Reshaping a nanobody against a NUDIX domain protein

A tyrosine on a surface loop is the landmark of this site on a NUDIX domain-containing protein from Streptomycetaceae. Around it lie acidic loop residues, several strands and a short stretch of helix.

The target sequence: MTEASQRYRTIVDVLAVLQRSDGRVLLVRRAADAEYAPGLLTVVGGHLEDGETVSAGALREAHEEVGVTVDEENLEFCGLIHYRGEAGGRLGTVFMAQRWQGEPFNAEPDKHTGLVWAQPSQPPADCHPYTAAVLRAFSAGSLYTPVNWAPAATEGHQ

The starting nanobody: EVQLVESGGGLVQPGGSLRLSCAASGFTISDYYMSWVRQAPGKGLEWIGTILEDGTAFYNPSLKSLVTISRDNSKNTLYLQMNSLRAEDTATYYCAAVREGSFGGGGGGKLYWGQGTTVTVSS

Backbone model:
């Protein structure tokens, strides 16, 4: 506890890009009283939890939020979003699936008000900036995307 | 102590305009996501819009042409401008503040609400 409490810790997000045959990906609309991104569109996902891999977490969140079962063999790793928010940095692990069992529905009606299918190359104007970055990186095939790091410097990477 | 106090509600005729204010104390509004939300009598919450820490505003698509959210950081006050009001806009209007937490709403965030201000649109 003592020495561990002085090490930098970051939140790891587990993100599931569910893409149907027309190329559109599934987003969820956050509830008006959500504690994160109220009213905005977000990609399916949440925190990595103790005792699971990031791939297992993405499968779990897909089931919890939109009620689909994705077999691990159908899950593809797409890259990392390294996002800096006011509370510090977080690392989004982005996975994609094009096959799943079940029809997506709003499985968390207390947290979400609905589902939206969107073209990832044209993120909706009301996406949270983190989700917009995920969609752009997904469309571009970028393996690592830092967001909100290293202000204003031209090509500096940090 | 964190407080959010809405004001500016009242009776307005259909087609009219109204500006609501939300005065914040105990925190700096530009450090928070600030939202306007309304609740018509007997209905659930309806999201109006959210302004992020950097000042970017997002709106409910069904209301986008009728409302504008702005803030004055020097007064620590959030505003909602409403135009072309109709009877269906009759509601209690709340402002809310959320400090950005973990993705998915599961960690670190804390939601604060105002007490609301009532708008009645009646001819």
């Amino acid at each position: 506890m003592t020495e561990a409490s002085q090490r930098y810790r970051t939140i790891v997000d587990v993100l599931a890009v569910l893409q149907r045959s027309d190329g559109r990906v599934l987003l969820v609309r956050r509830a008006a009283d959500a504690e994160y991104a109220p009213g905005l569109l977000t990609v399916v996902g949440g925190h990595l939890e103790d005792g699971e891999t990031v791939s297992a977490g993405a499968l779990r969140e897909a089931h919890e939020e939109v009620g689909v079962t994705v077999d691990e063999e159908n899950l593809e790793f797409c890259g990392l979003i390294h996002y800096r928010g006011e509370a510090g940095g977080r690392l989004g692990t982005v996975f994609m699936a094009q096959r799943w069992q079940g029809e997506p529905f709003n499985a968390e009606p207390d947290k979400h008000t609905g589902l939206v299918w969107a073209q990832p190359s044209q993120p909706p104007a009301d996406c949270h900036p983190y989700t917009a970055a995920v969609l752009r990186a997904f469309s571009a095939g970028s393996l690592y995307t830092p967001v909100n790091w290293a202000p204003a410097a031209t090509e500096g990477h940090q | 102590e964190v407080q959010l106090v809405e004001s500016g509600g009242g009776l307005v005729q259909p087609g009219g305009s109204l500006r609501l204010s939300c005065a914040a104390s105990g925190f700096t509004i530009s450090d928070y996501y600030m939202s306007w939300v309304r609740q018509a009598p007997g209905k659930g919450l309806e999201w109006i819009g959210t302004i992020l820490e950097d000042g970017t505003a997002f709106y409910n698509p069904s209301l986008k042409s009728l409302v504008t959210i702005s803030r004055d950081n020097s007064k620590n006050t959030l505003y909602l401008q409403m135009n072309s009001l109709r009877a269906e806009d009759t509601a209690t209007y709340y402002c809310a503040a959320v400090r950005e937490g973990s993705f998915g709403g599961g960690g670190g965030g804390k939601l604060y609400w105002g007490q609301g201000t009532t708008v009645t649109v009646s001819s």

Every structure and binding verdict here comes from computation, not experiment. Numbering is sequential along each chain and follows no antibody scheme. Each step makes replacements in the parent, the best binder so far.

At the start, binder F103 in the CDR3 loop lies against that tyrosine, target Y36, and against target L15, T42, G45, G46 and Y130. Binder W47 and T50 hydrogen-bond to the backbone of target P38, and binder Y33 to target H128.

Do G101T, F103D and G109E leave the target bound more firmly?

Prediction: No, far less firmly. The variant has no reliable placement. Both binder glycines only graze the target, whereas F103 fits a largely uncharged patch. Putting a carboxylate there is a plausible cause, though the replacements are not separated.

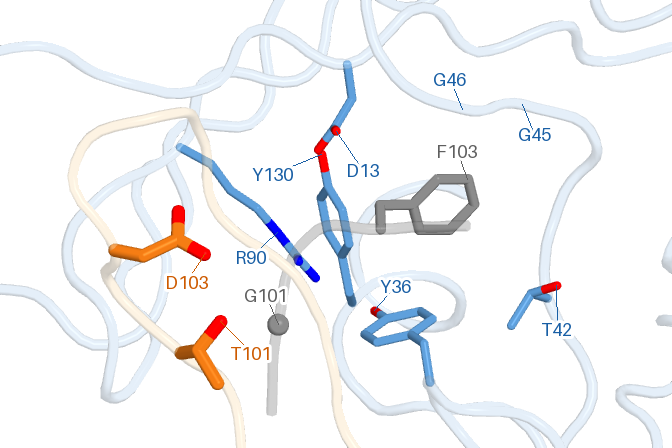
F103D and G101T on the parent's pose near target Y36, R90 and Y130, with old side chains gray, new ones orange and target residues blue. Throughout, dashed lines are the polar contacts of just the one model drawn; a bond that most other predictions lack is treated as absent in the text.

Does the D31M variant retain less affinity than the parent?

Prediction: No, it retains about the same. Neither side chain makes lasting target contact from this CDR1 position. Binder E100 loses its salt bridge to target R90 at no evident cost, and the parent stays.

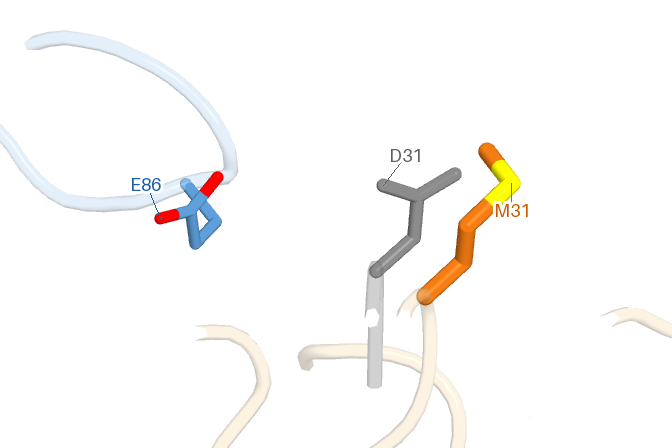
D31M, with target E86.

Would S102D count as an affinity-maturing change?

Prediction: Yes, it matures affinity and is carried forward. In CDR3, serine only brushes target I11, Y36, H47 and R90, while aspartate settles against H47. That closer fit may explain the gain, which comes despite the loss of the bridge between binder E100 and target R90.

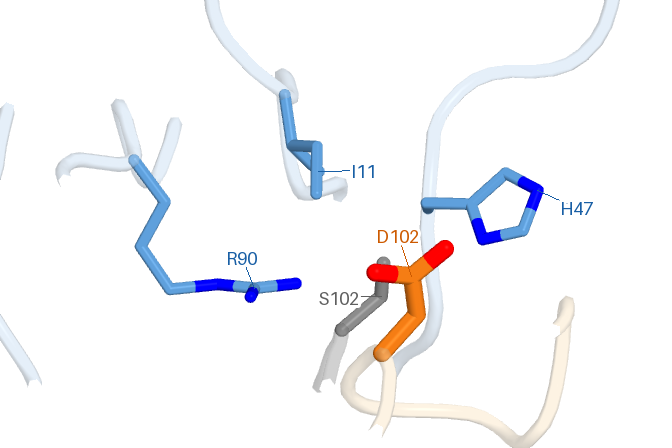
S102D beside target I11, H47 and R90.

Would you expect L52I to help the binder engage the target?

Prediction: Yes, it should help greatly, and it joins the parent. This CDR2 side chain actually loses most of its contact with target P129. Elsewhere, binder D102 gains a salt bridge to target R90, and the backbone of binder F103 hydrogen-bonds to target H47, so the benefit may be indirect.

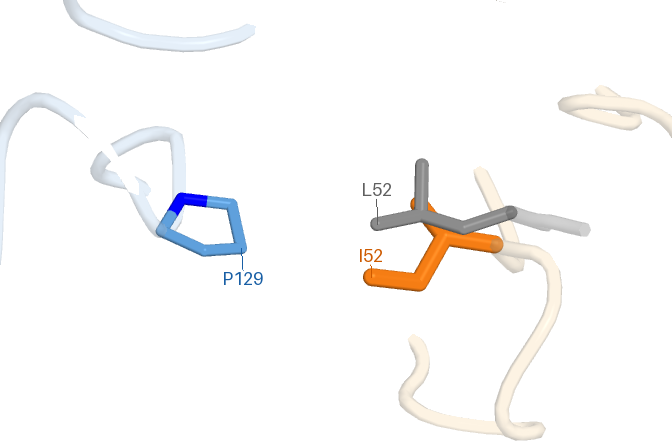
L52I beside target P129.

Is the target held more firmly with Y33W, I52M and F103G?

Prediction: No, far less firmly, and no dependable complex emerges. Tryptophan replaces the tyrosine bonded to target H128, methionine alters a light touch on target P129, and glycine removes the ring lying against target Y36. The blame cannot be divided from this step alone.

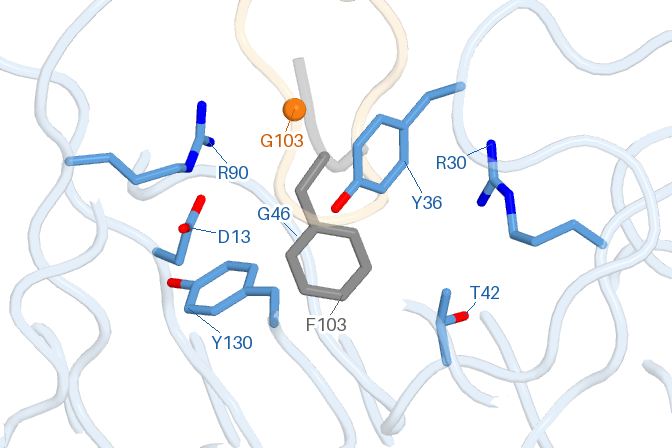
F103G among target D13, Y36, T42 and Y130.

Does a variant with Y33Q, V98Y and D102T retain less affinity?

Prediction: Yes, much less. Its position on the target is uncertain. The parent's residues supply a hydrogen bond to target H128, packing against target E35 and P38, and a salt bridge to target R90 that neutral threonine cannot form. Disturbing any of these could matter.

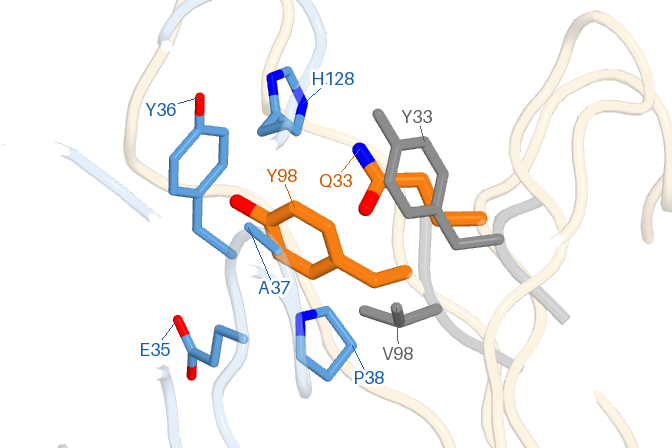
Y33Q and V98Y near target E35, P38 and H128.

Would T50V, E53Y and Y59R, all in CDR2, mature affinity?

Prediction: No, they erode it sharply. Valine still meets target L40 but lacks the hydroxyl that bonds to the backbone of target P38, a possible cause. Tyrosine rests against target E86 and removes a pairing of like charges, while arginine gives up a faint contact with target D126.

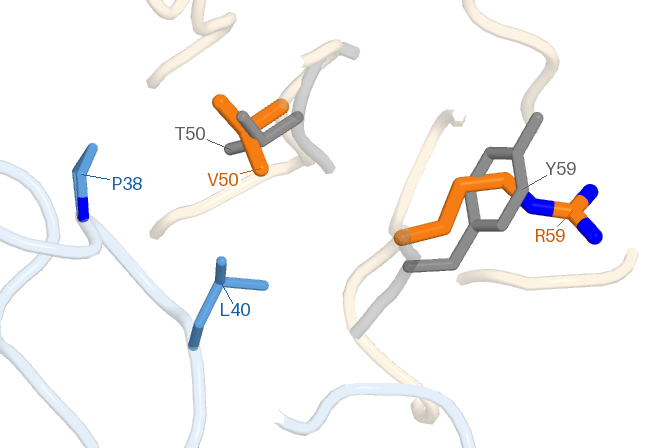
T50V and Y59R, with target P38 and L40.

Should I52F, V98I and D102S help engagement?

Prediction: No, they should hinder it badly. Phenylalanine reaches target L40 and P129, but isoleucine loses target E35 and serine loses the bridge to target R90. Binder Y33 moves from target H128 to A37 and P38, and binder T50 loses its hydrogen bond. The added bulk may displace useful polar contacts.

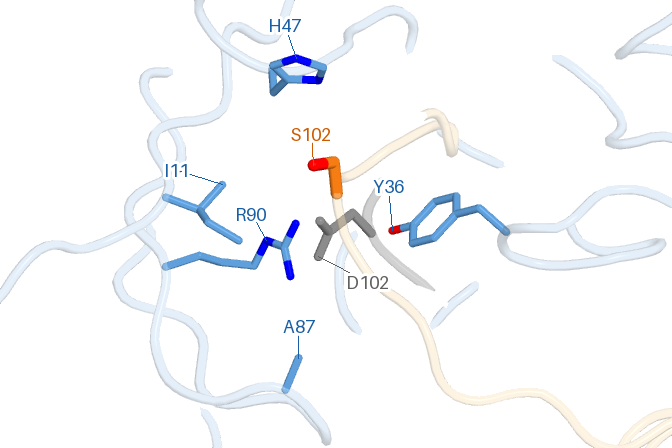
D102S near target I11, H47 and R90.

Does G105F leave the target bound more firmly than the parent does?

Prediction: No, about as firmly, so it is not kept. This CDR3 position goes from no stable contact to lying against target D13, L15, Y36, G45, G46 and Y130. Binder F103 meanwhile loses target D13 and Y36, suggesting that two rings compete for one patch. The bridge to target R90 also goes.

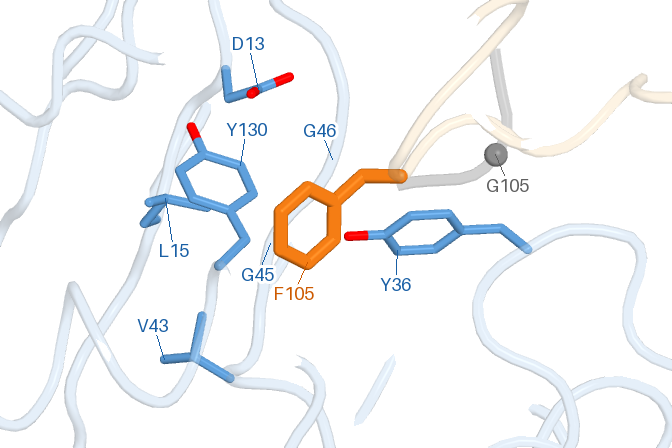
G105F near target L15, Y36 and Y130, with the parent laid onto the new pose.

Is less affinity retained with Y59N, G101M and F103Y?

Prediction: Yes, far less. Asparagine loses a slight touch on target D126, and methionine reaches target A87. The new tyrosine meets target Y36 and H47 but leaves D13, L15, G45 and Y130. Its hydroxyl may suit that patch poorly, though the other replacements could contribute.

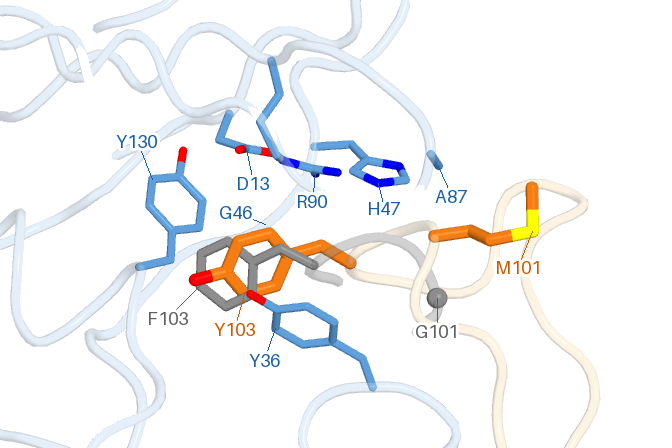
F103Y and G101M near target Y36, H47 and A87.

Would Y33W alone be an affinity-maturing change?

Prediction: No, it erodes affinity severely. The larger CDR1 ring touches target A37, L40 and H128 but loses the hydrogen bond to H128, and binder T50 parts from target L40. Broader packing apparently cannot replace the tyrosine's fit and hydroxyl.

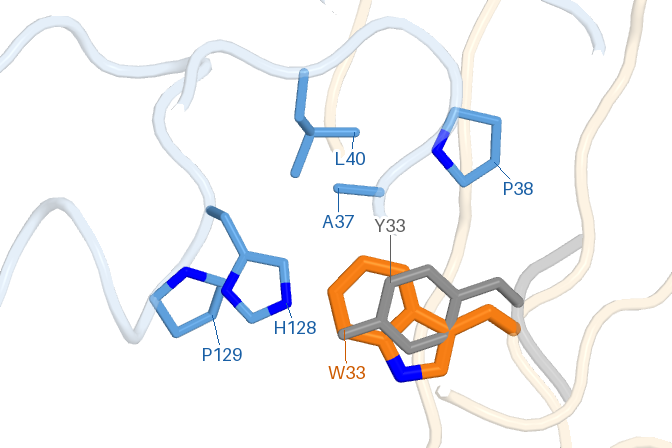
Y33W beside target A37, L40 and H128.

Would you expect I52F, F58I and E100Y to aid engagement?

Prediction: No, they should hinder it greatly. In the parent, binder I52 skims target P129, binder F58 covers target L40, D126 and P129, and binder E100 leans on target Y36. The variant has no trustworthy placement, so its contacts cannot identify the cause.

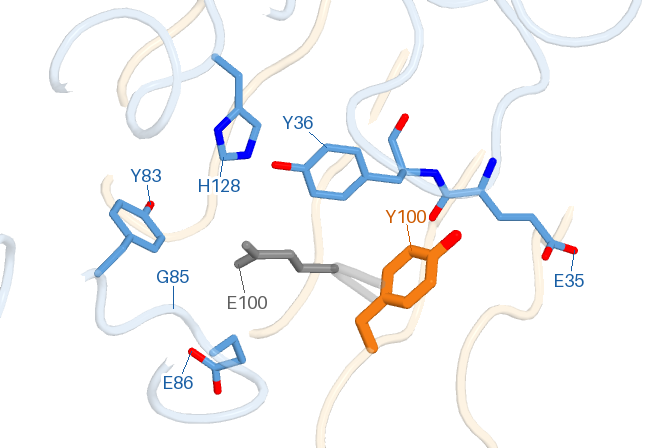
E100Y on the parent's pose, near target Y36, E86 and H128.

Is the target bound more firmly after R99D?

Prediction: No, far less firmly, with no convincing bound arrangement. This CDR3 arginine forms a salt bridge with target E86. Aspartate probably turns that attraction into repulsion, at a spot where binder E53 already brings negative charge.

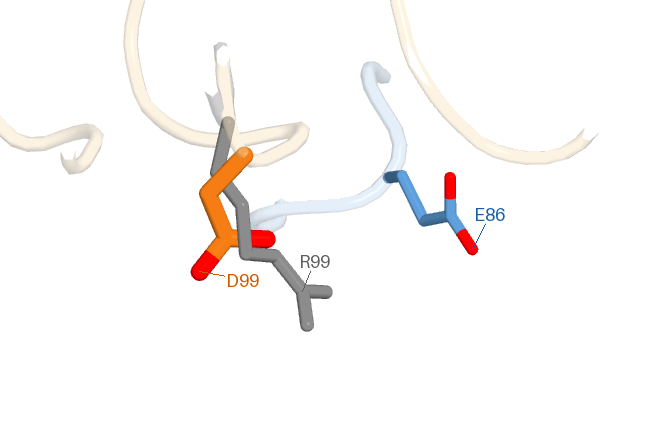
R99D, with target E86.

Does the Y59H variant retain less affinity than the parent?

Prediction: No, about the same, and the parent stands. Either ring only grazes target D126 from CDR2, which suggests that the exchange matters little at this edge of the interface.

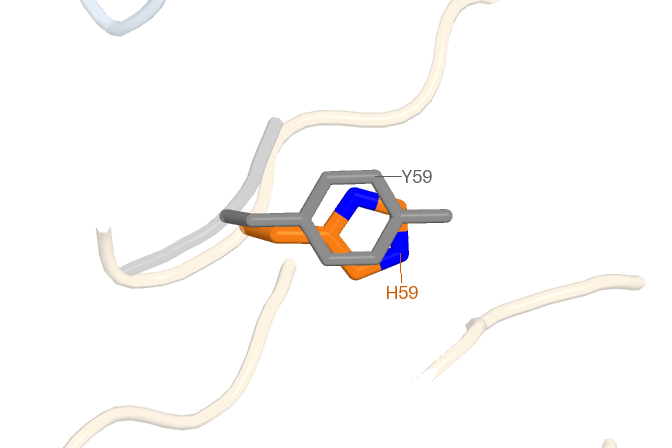
Y59H, with no target residue near enough to draw.

Would F58Y, D102E and L111I together mature affinity?

Prediction: Yes, they mature it, and all three are carried forward. Tyrosine keeps the contacts with target L40, D126 and P129. The longer glutamate reaches target I11 in place of H47 and R90, and isoleucine in CDR3 adds target E35 to its contact with D33. None earns individual credit, but the R90 bridge appears dispensable.

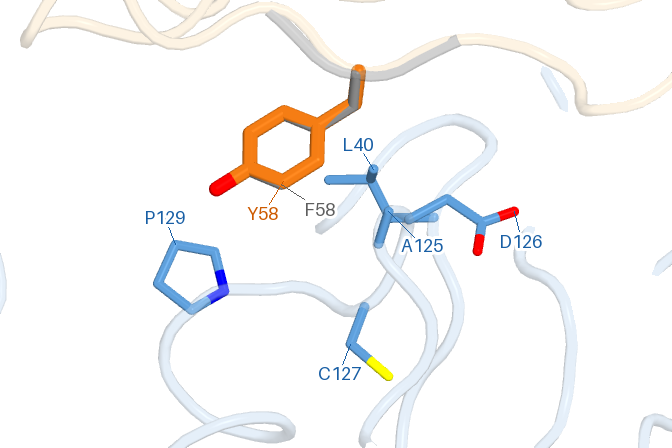
F58Y beside target L40, D126 and P129.

Should F103G on its own help the binder engage?

Prediction: No, it should hinder engagement severely. Phenylalanine spans target D13, L15, Y36, V43, G45, G46 and Y130, and glycine holds none of them. A backbone hydrogen bond between binder G101 and target E35 also disappears. The ring seems to anchor CDR3.

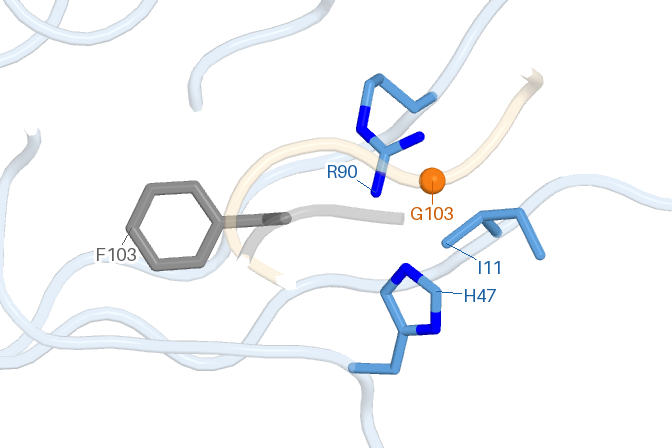
F103G near target I11, H47 and R90, with the parent laid onto the new pose.

Do E53R, G104Y and G105M leave the target held more firmly?

Prediction: No, far less firmly. Arginine touches target E86 without forming a salt bridge, and the two CDR3 positions lose their light contact with target R30 and Y36. The binder shifts, shedding contacts with target I11, D13 and E35. The loop may need glycine's flexibility at 104, since 105 tolerated phenylalanine, but this is not isolated.

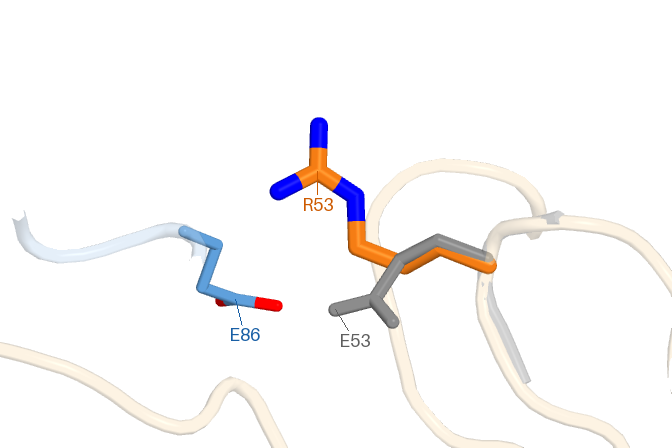
E53R beside target E86.

The best design overall carries L52I, F58Y, S102E and L111I. It is predicted to bind far better than the start, with a confidently modelled interface.

Its sequence: EVQLVESGGGLVQPGGSLRLSCAASGFTISDYYMSWVRQAPGKGLEWIGTIIEDGTAYYNPSLKSLVTISRDNSKNTLYLQMNSLRAEDTATYYCAAVREGEFGGGGGGKIYWGQGTTVTVSS

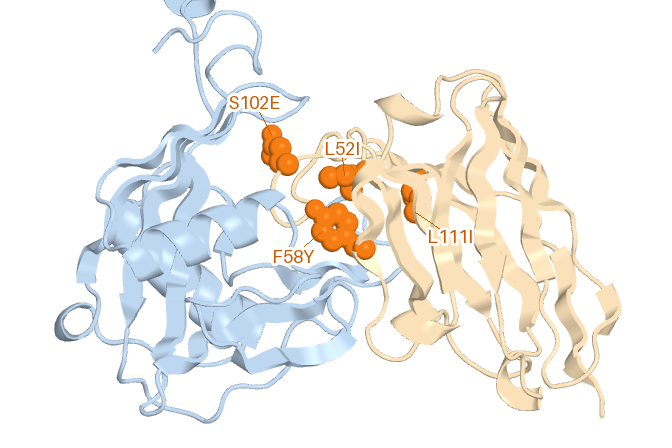
The final complex, with the target pale blue, the binder pale orange and side chains that differ from the start as orange spheres.

What does this target want from a binder?

The predictions favor phenylalanine at binder 103 to fill the patch around target L15, Y36 and Y130, tyrosine at 33 to hydrogen-bond with target H128, and arginine at 99 to pair with target E86. A single replacement supports each choice. The best design also keeps binder W47 and T50 bonded to the backbone of target P38, with framework V37, L45 and W113 against target A32 and D33, though none is tested alone.

At binder 52, isoleucine is favored over leucine. An acidic residue suits 102, and glutamate there does well together with tyrosine at 58 and isoleucine at 111. The predictions argue against removing the ring at 103, enlarging 33 to tryptophan or reversing the charge at 99. A second ring at 105 brings no gain, apparently because its contacts come at the expense of existing ones.